# Side-chain replacements in a minibinder for a YbhB/YbcL protein

The target was a Raf kinase inhibitor-like protein of the YbhB/YbcL family. Its site consisted mostly of loops rich in proline and glycine, with some aromatic and charged residues.

Target sequence: MTRIQLTSAVFADHAEIPRRYSGEGEDVSPPLTWTAAPAGTAELLLMCEDPDAPGPTFLHWLVTGIDPWTGGVEEGQEPHGGRSWPNGFGRPGWGGPMPPPGHGPHRYFFRLYALSEPVRLHDRPSADAVHGAVQGKELASGTLVGTYQRL

The starting binder was a helical miniprotein of 69 residues: MTSKEKFVRYLLGYLKRYVRMKGGSESLLRLLERVESGNYTEEDLQELHRQMYNAYMSMTKEEREAVFQ

In silico complex, binder last:
Amino acid sequence: MTRIQLTSAVFADHAEIPRRYSGEGEDVSPPLTWTAAPAGTAELLLMCEDPDAPGPTFLHWLVTGIDPWTGGVEEGQEPHGGRSWPNGFGRPGWGGPMPPPGHGPHRYFFRLYALSEPVRLHDRPSADAVHGAVQGKELASGTLVGTYQRL
Amino acid sequence: MTSKEKFVRYLLGYLKRYVRMKGGSESLLRLLERVESGNYTEEDLQELHRQMYNAYMSMTKEEREAVFQ
């Protein structure tokens, strides 16, 4: 199975996401770069999730239907061809980190999936629903982890 | 206190202060009552997190910093 290398120009894997991209800052999506999807990819799916929230895993970003030939997305933009879905805050697109002050760092998992066929999702997908919908369709994937905390 | 308990305590305090300043919808007030009584679900915790974000976004910089006096 081909692995996708998912990176950002603004933070290293397991490093802090700059405040600009958080709910306290400009609340804009970070730039991402990824390596080529394998042949047979019908679409890419990009998500950002926070499993450190005390409730269910919190969905910060979900874009489906991304054109398989893409190699990244610029800051504040949506990936080419993509459909943005409501995040856990109830708005389509990116909703930046906003953990409680003093709670310590949360991990934000950016995941890119190359899928053999399009996913089907309900109107307000949870992070768990996305993982369920990807099962059996994944040709390749990549993960980038950023952290963020409020003091 | 556990990490979950700290999270709940913080959000409850934050949103109660917000409600005193700006008012709150009936659904928000009922959520806060459930959380304060200890009678809440995992979905309630996610909603509490969402409400903190929305409250923060609805306030001016001045309101965020000093308006609770």
């Amino acid at each position: 199975m081909t692995r996708i290398q998912l990176t950002s120009a603004v933070f290293a894997d397991h490093a802090e996401i700059p405040r600009r991209y958080s709910g306290e800052g400009e609340d804009v999506s970070p730039p991402l770069t990824w390596t080529a999807a394998p042949a047979g990819t019908a679409e890419l799916l990009l998500m950002c999730e926070d499993p450190d929230a005390p409730g269910p895993t919190f969905l910060h970003w979900l874009v489906t239907g991304i054109d398989p030939w893409t190699g990244g997305v610029e800051e504040g933009q949506e990936p080419h061809g993509g459909r943005s879905w409501p995040n856990g805050f109830g708005r389509p697109g990116w909703g930046g980190p906003m953990p409680p002050p003093g709670h310590g760092p949360h991990r934000y998992f950016f995941r890119l999936y190359a899928l053999s066929e399009p996913v089907r999702l309900h109107d307000r997908p949870s992070a768990d629903a996305v993982h369920g919908a990807v099962q059996g369709k994944e040709l390749a994937s990549g993960t980038l982890v950023g952290t963020y905390q409020r003091l | 206190m556990t990490s979950k308990e700290k999270f709940v305590r913080y959000l409850l305090g934050y949103l109660k202060r917000y409600v005193r300043m700006k008012g709150g919808s009936e659904s928000l007030l009922r959520l806060l009552e459930r959380v304060e009584s200890g009678n809440y679900t995992e979905e309630d915790l996610q909603e509490l997190h969402r409400q903190m974000y929305n409250a923060y976004m609805s306030m001016t910089k001045e309101e965020r910093e000093a308006v609770f006096q």

All structures and binding effects described here were computed, and none was measured.

## Candidate 1: His49Val

Binder His49, in helix 3, had no assignable contacts because the starting design could not be placed reliably on the target. With His49Val, predicted binding went down against the start. Placement stayed uncertain, so no contact explained the loss.

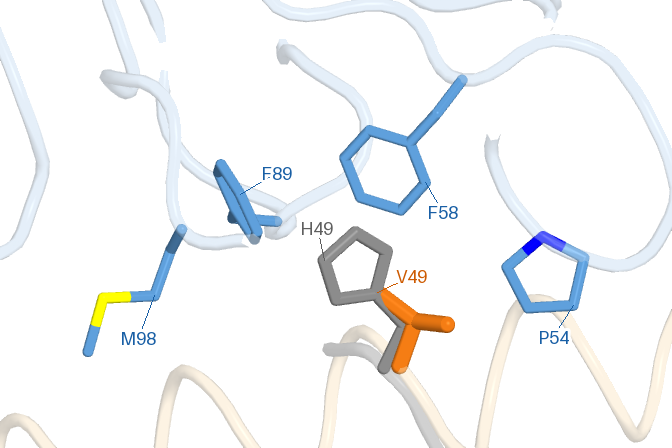
His49Val near target Phe58 and Met98, with the old side chain gray, the new one orange and target residues blue. Throughout, dashed lines are the polar contacts of just the one model drawn; the text goes by what most predictions agree on, which may be fewer bonds.

## Candidate 2: Tyr53Trp and Tyr56Lys

Two helix 3 tyrosines of the starting binder, their partners unknown, became tryptophan and lysine. The pair weakened the predicted interaction. No dependable structure emerged, and neither replacement could be blamed individually.

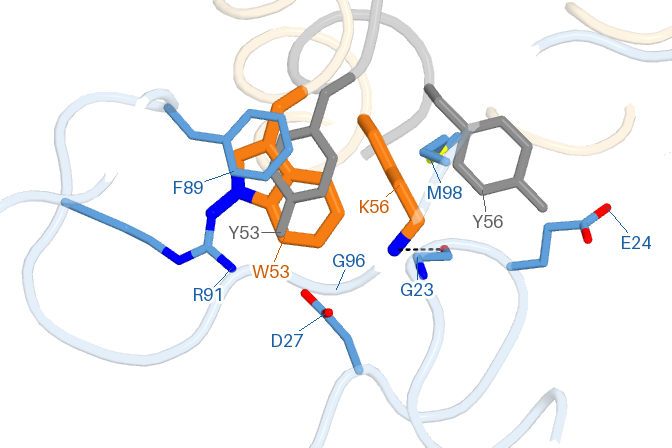
Tyr53Trp and Tyr56Lys near target Glu24, Asp27, Phe89 and Met98.

## Candidate 3: Tyr56Val

The starting binder was changed by Tyr56Val alone, again with no contacts to go on. What followed was impaired binding in the prediction. Valine suits helices poorly, but without a reliable structure that explanation remained a guess.

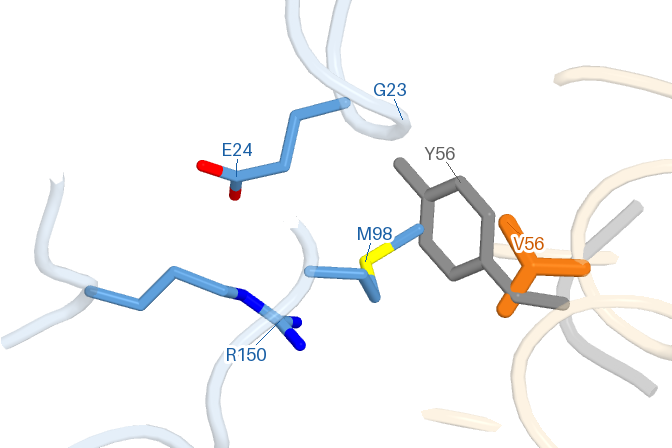
Tyr56Val near target Glu24, Met98 and Arg150.

## Candidate 4: Phe7Ile

Phe7Ile exchanged a ring in binder helix 1, also without known partners, for a smaller branched side chain. According to the model, it likely enhanced binding over the start.

The binder now had a definite placement, with Ile7 against target Pro54, Pro100 and His103. Phenylalanine may have been too bulky to fit between these loops. This became the best design so far.

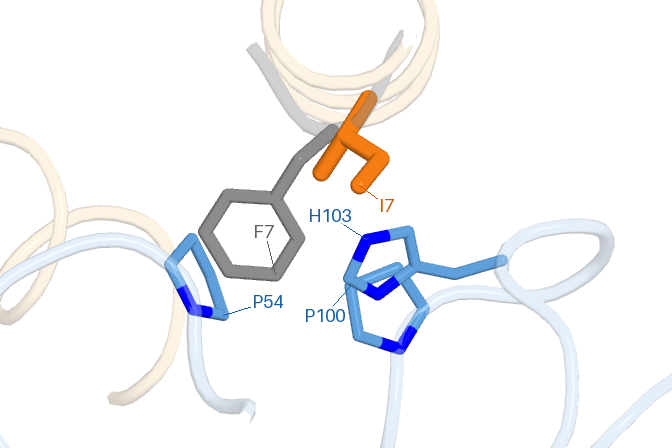
Phe7Ile among target Pro54, Pro100 and His103.

## Candidate 5: His49Tyr and Met52Tyr

Two binder residues in helix 3 became tyrosines. His49 had touched target Pro54 and Phe58 and hydrogen-bonded to the Met98 backbone, while Met52 had rested on target Met98 and Pro100. Predicted binding rose sharply, and both replacements were kept.

Tyr49 retained the backbone bond and lay against target Phe58, Phe89 and Met98. Tyr52 touched target Met98 and hydrogen-bonded to Arg150. Tyrosine plausibly suited this patch by combining a broad nonpolar face with a hydroxyl, although the credit could not be divided.

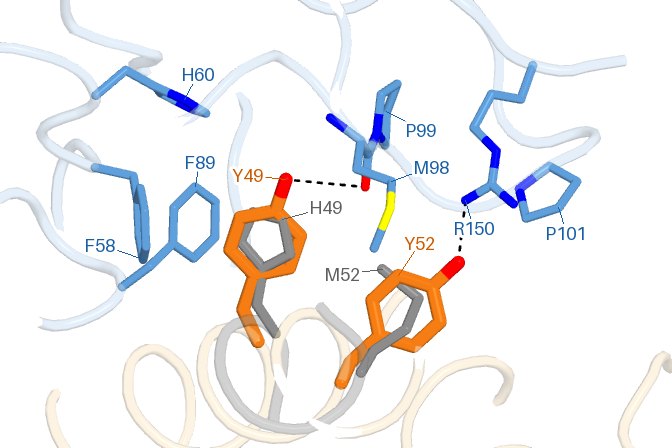
His49Tyr and Met52Tyr with target Phe58, Phe89, Met98 and Arg150.

## Candidate 6: Tyr49Trp

Tyr49Trp enlarged the binder ring that met target Phe58, Phe89 and Met98. It left the computed interaction about as strong as before, so Tyr49 stayed.

Tryptophan kept target Phe58, lost the backbone bond, and reached Ala53, Pro54, Pro99, Pro100 and His106. The new packing perhaps compensated for what was lost.

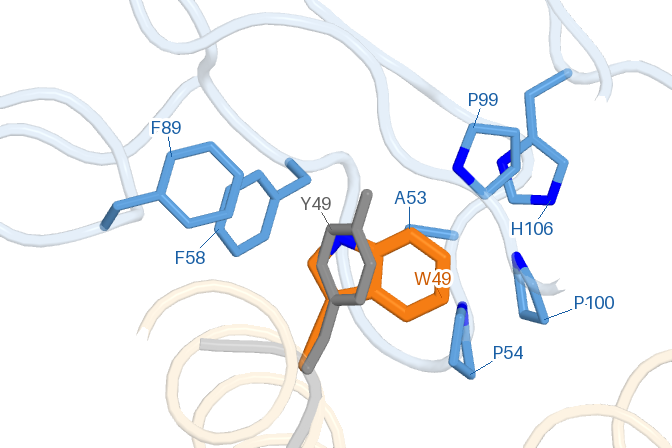
Tyr49Trp with target Pro54, Phe58, Pro100 and His106.

## Candidate 7: Ser3Arg and Ile7Gln

Binder helix 1 received Ser3Arg and Ile7Gln. Ser3 had lacked a lasting contact, whereas Ile7 had touched target Pro54, Pro100 and His103. Enhanced binding followed in the prediction, and both were carried forward.

Arg3 hydrogen-bonded to the backbone of target His103, Gly104 and Pro105. Gln7 still touched target Pro100 and His103, adding hydrogen bonds to His106 and the Asp52 backbone. Loops often leave backbone groups free for long polar side chains, which may explain the joint gain.

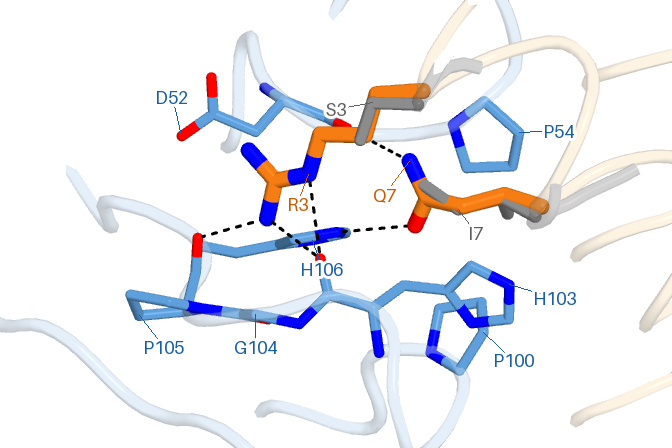
Ser3Arg and Ile7Gln with target Asp52, His103, Gly104 and His106.

## Candidate 8: Lys4Arg and Tyr10Phe

In helix 1, Lys4Arg altered a binder residue touching target Pro54, and Tyr10Phe altered one lying on target Pro100, Pro101 and His103. The model suggested little effect on binding, and neither was kept.

Arg4 only grazed target Gly55. Phe10 preserved the ring's contacts, implying that the hydroxyl contributed little.

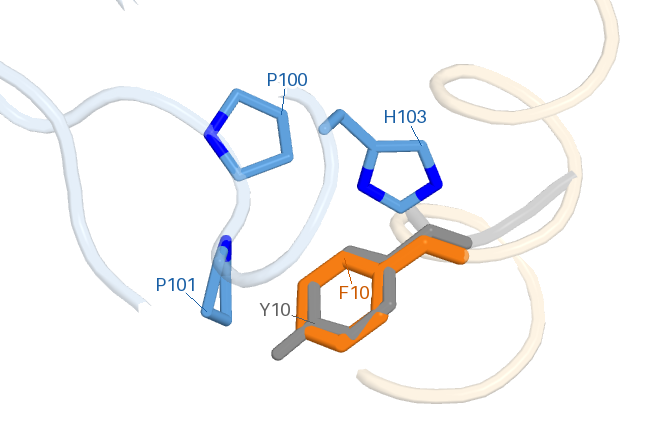
Tyr10Phe beside target Pro100, Pro101 and His103.

## Candidate 9: Tyr10Phe and Glu42Arg

Tyr10Phe was next paired with Glu42Arg, at a binder helix 3 position touching target Pro56. Predicted binding was flat, leaving the best design so far unchanged.

Both new residues kept their predecessors' partners, and binder Lys4 gained contacts with target Pro51 and Asp52. The charge reversal was probably tolerated because either side chain could lay its carbon stem against proline.

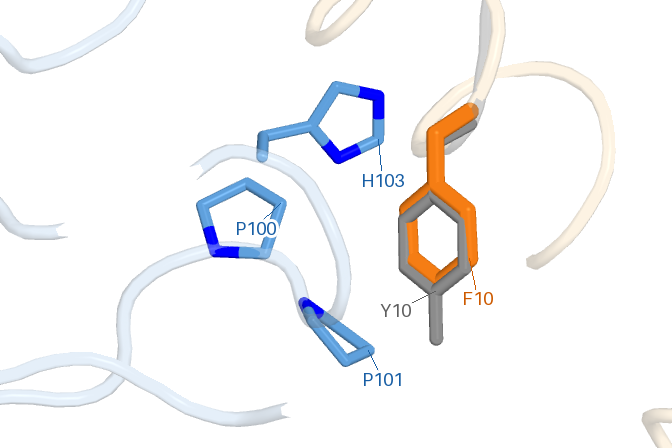
Tyr10Phe against the target loop bearing Pro100, Pro101 and His103.

## Candidate 10: Leu45Ala

Leu45Ala shortened a binder side chain in helix 3 that had pressed on target Gly55. It strengthened the predicted interaction and joined the best design so far.

Ala45 merely brushed target Pro54 and Gly55. Binder Lys4 left target Pro54, touched Asp52 and bonded to the Pro51 backbone. Those new contacts had brought no gain in candidate 9, so relief of crowding seemed the likelier reason.

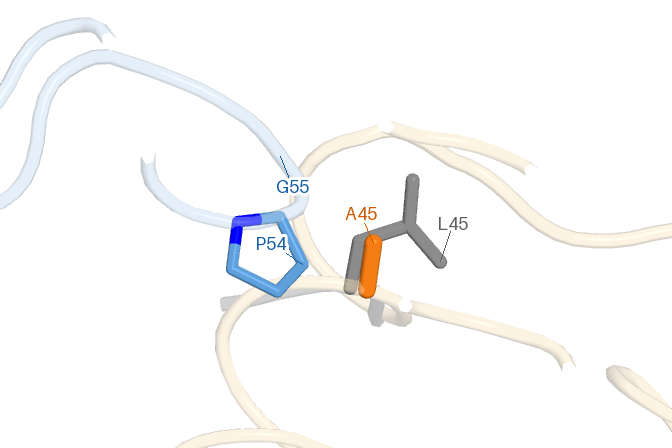
Leu45Ala beside target Pro54 and Gly55.

## Candidate 11: Leu11Gly and Gln46Arg

The binder was changed by Leu11Gly in helix 1 and Gln46Arg in helix 3. Leu11 had contacted target Pro54 and Pro100, and Gln46 had contacted target Pro56 and Phe58. Predicted binding was severely impaired, and the pair was dropped.

The binder could no longer be placed reliably. Glycine removes leucine's nonpolar surface and destabilizes helices, making it a reasonable suspect, though arginine may have contributed.

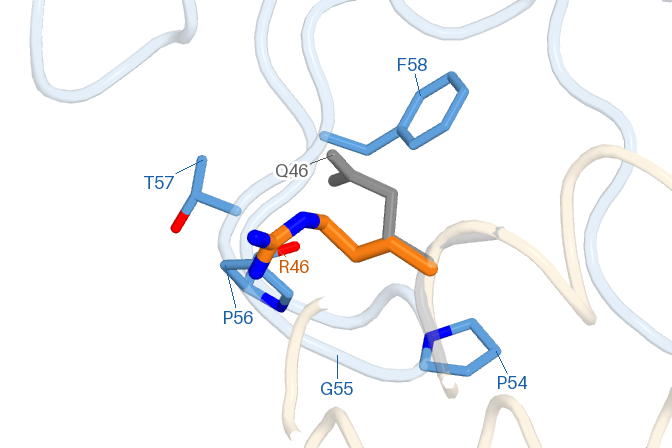
Gln46Arg, laid onto the earlier design's pose, near target Pro56 and Phe58.

## Candidate 12: Tyr10Leu and Gln46Phe

Binder Tyr10, on target Pro100, Pro101 and His103, became leucine, while binder Gln46, on target Pro56 and Phe58, became phenylalanine. By the model's account, binding likely stayed the same, and neither was retained.

Leu10 touched only target Gly102 and His103, whereas Phe46 kept the old partners and added target Gly88. A loss may have cancelled a gain, or both replacements may have been neutral.

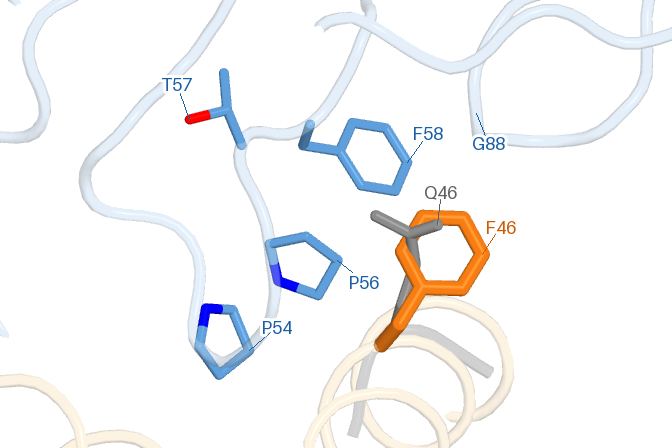
Gln46Phe with target Pro56, Phe58 and Gly88.

## Candidate 13: Arg9Glu and Arg50Glu

Two binder arginines became glutamates. Arg9, in helix 1, had no persistent partner. Arg50, in helix 3, had bonded to the target's Gly88 backbone and touched Phe89, close to the similarly charged Arg124. Predicted binding held level, so both arginines stayed.

Glu9 remained unengaged. Glu50 kept target Phe89 and formed a salt bridge with Arg124 but lost the backbone bond, possibly an even exchange.

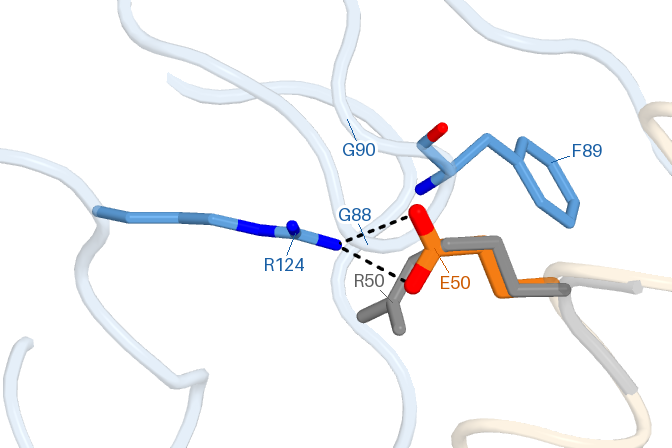
Arg50Glu with target Gly88, Phe89 and Arg124.

## Candidate 14: Leu11Lys and Tyr53Ala

Leu11Lys put a charge where the binder met target Pro54 and Pro100. Tyr53Ala removed a side chain that had covered target Phe89 and Met98 and hydrogen-bonded to Asp27. Together they greatly weakened the predicted interaction and were discarded.

No trustworthy placement remained. Burying a charge, losing the tyrosine, or both could have been responsible.

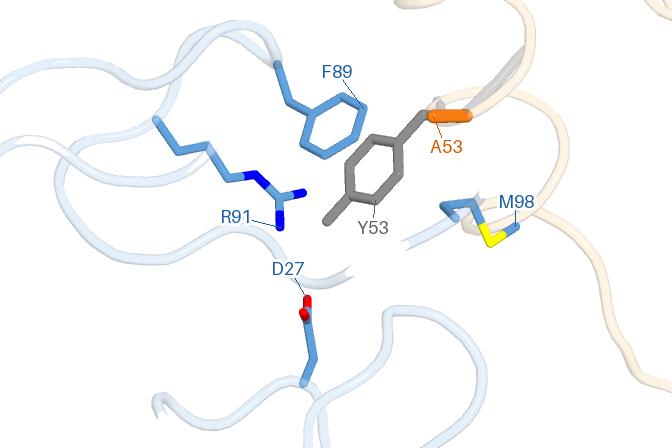
Tyr53Ala, laid onto the earlier design's pose, near target Asp27, Phe89 and Met98.

## Candidate 15: Tyr52Val

Binder Tyr52, which had touched target Met98 and hydrogen-bonded to Arg150, became valine. A large loss of predicted binding followed, and tyrosine stayed.

The binder's placement again became uncertain. This lone replacement showed that position 52 mattered, presumably because valine lacked tyrosine's reach and hydroxyl.

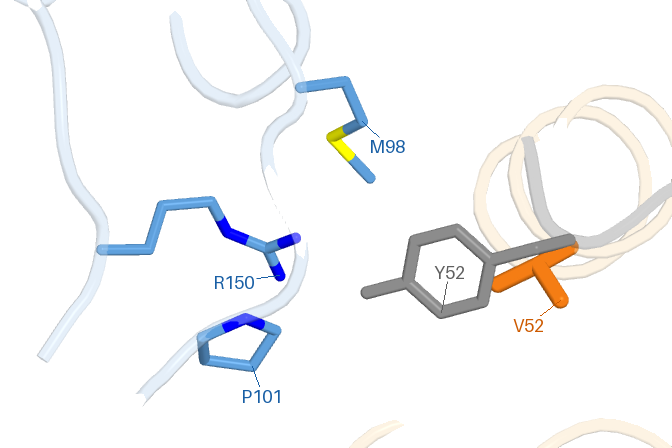
Tyr52Val, laid onto the earlier design's pose, near target Met98, Pro101 and Arg150.

## Candidate 16: Tyr49Phe and Tyr53Glu

Tyr49Phe altered the binder residue that bonded to the target's Met98 backbone and touched Ala53, Pro54, Phe58, Phe89 and Met98. Tyr53Glu altered the one engaging target Asp27, Phe89 and Met98. The model indicated greatly diminished binding, and neither was kept.

Phe49 lost the backbone bond and target Phe89. Glu53 gained a salt bridge with target Arg91, but now set a negative charge beside Asp27 instead of bonding to it. Since Trp49 had managed without the backbone bond, repulsion at binder position 53 was a plausible cause, though it was not isolated.

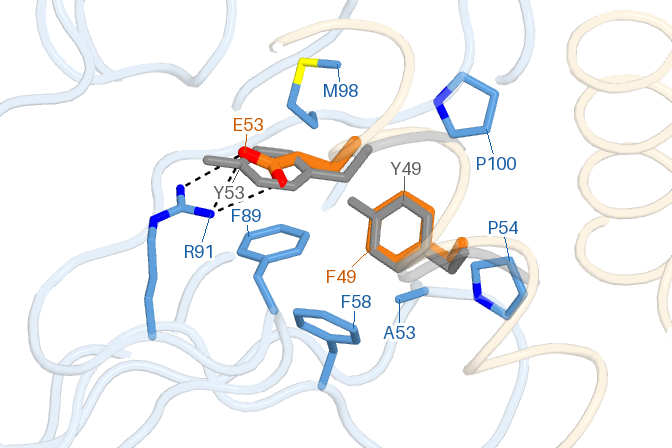
Tyr49Phe and Tyr53Glu with target Phe58, Phe89, Arg91 and Met98.

## The resulting design

Candidate 10 was the best overall, with predicted binding far above the start and a confidently modelled interface. It carried Ser3Arg, Phe7Gln (by way of isoleucine), Leu45Ala, His49Tyr and Met52Tyr.

Final sequence: MTRKEKQVRYLLGYLKRYVRMKGGSESLLRLLERVESGNYTEEDAQELYRQYYNAYMSMTKEEREAVFQ

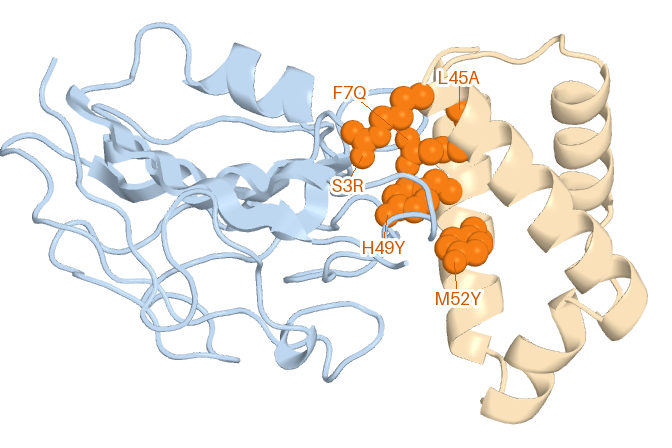
The final complex, with the target pale blue, the binder pale orange and side chains differing from the start as orange spheres.

## What the target wanted from a binder

The predictions favored aromatic side chains at binder positions 49, 52 and 53, covering the target's Phe58, Phe89 and Met98 patch. Tyrosines there also supplied hydrogen bonds, although tryptophan served about equally at 49. On helix 1, they favored Arg3 with Gln7 for bonding to loop backbone, and nonpolar Leu11 against target Pro54 and Pro100. Small alanine was preferred to leucine at binder position 45, while positions 4, 9, 10, 42 and 50 tolerated the paired replacements tried.

The clearest thing to avoid was shrinking binder Tyr52 to valine. On the less certain evidence of paired replacements, the predictions also disfavored glycine or lysine at binder position 11 and alanine or glutamate at 53.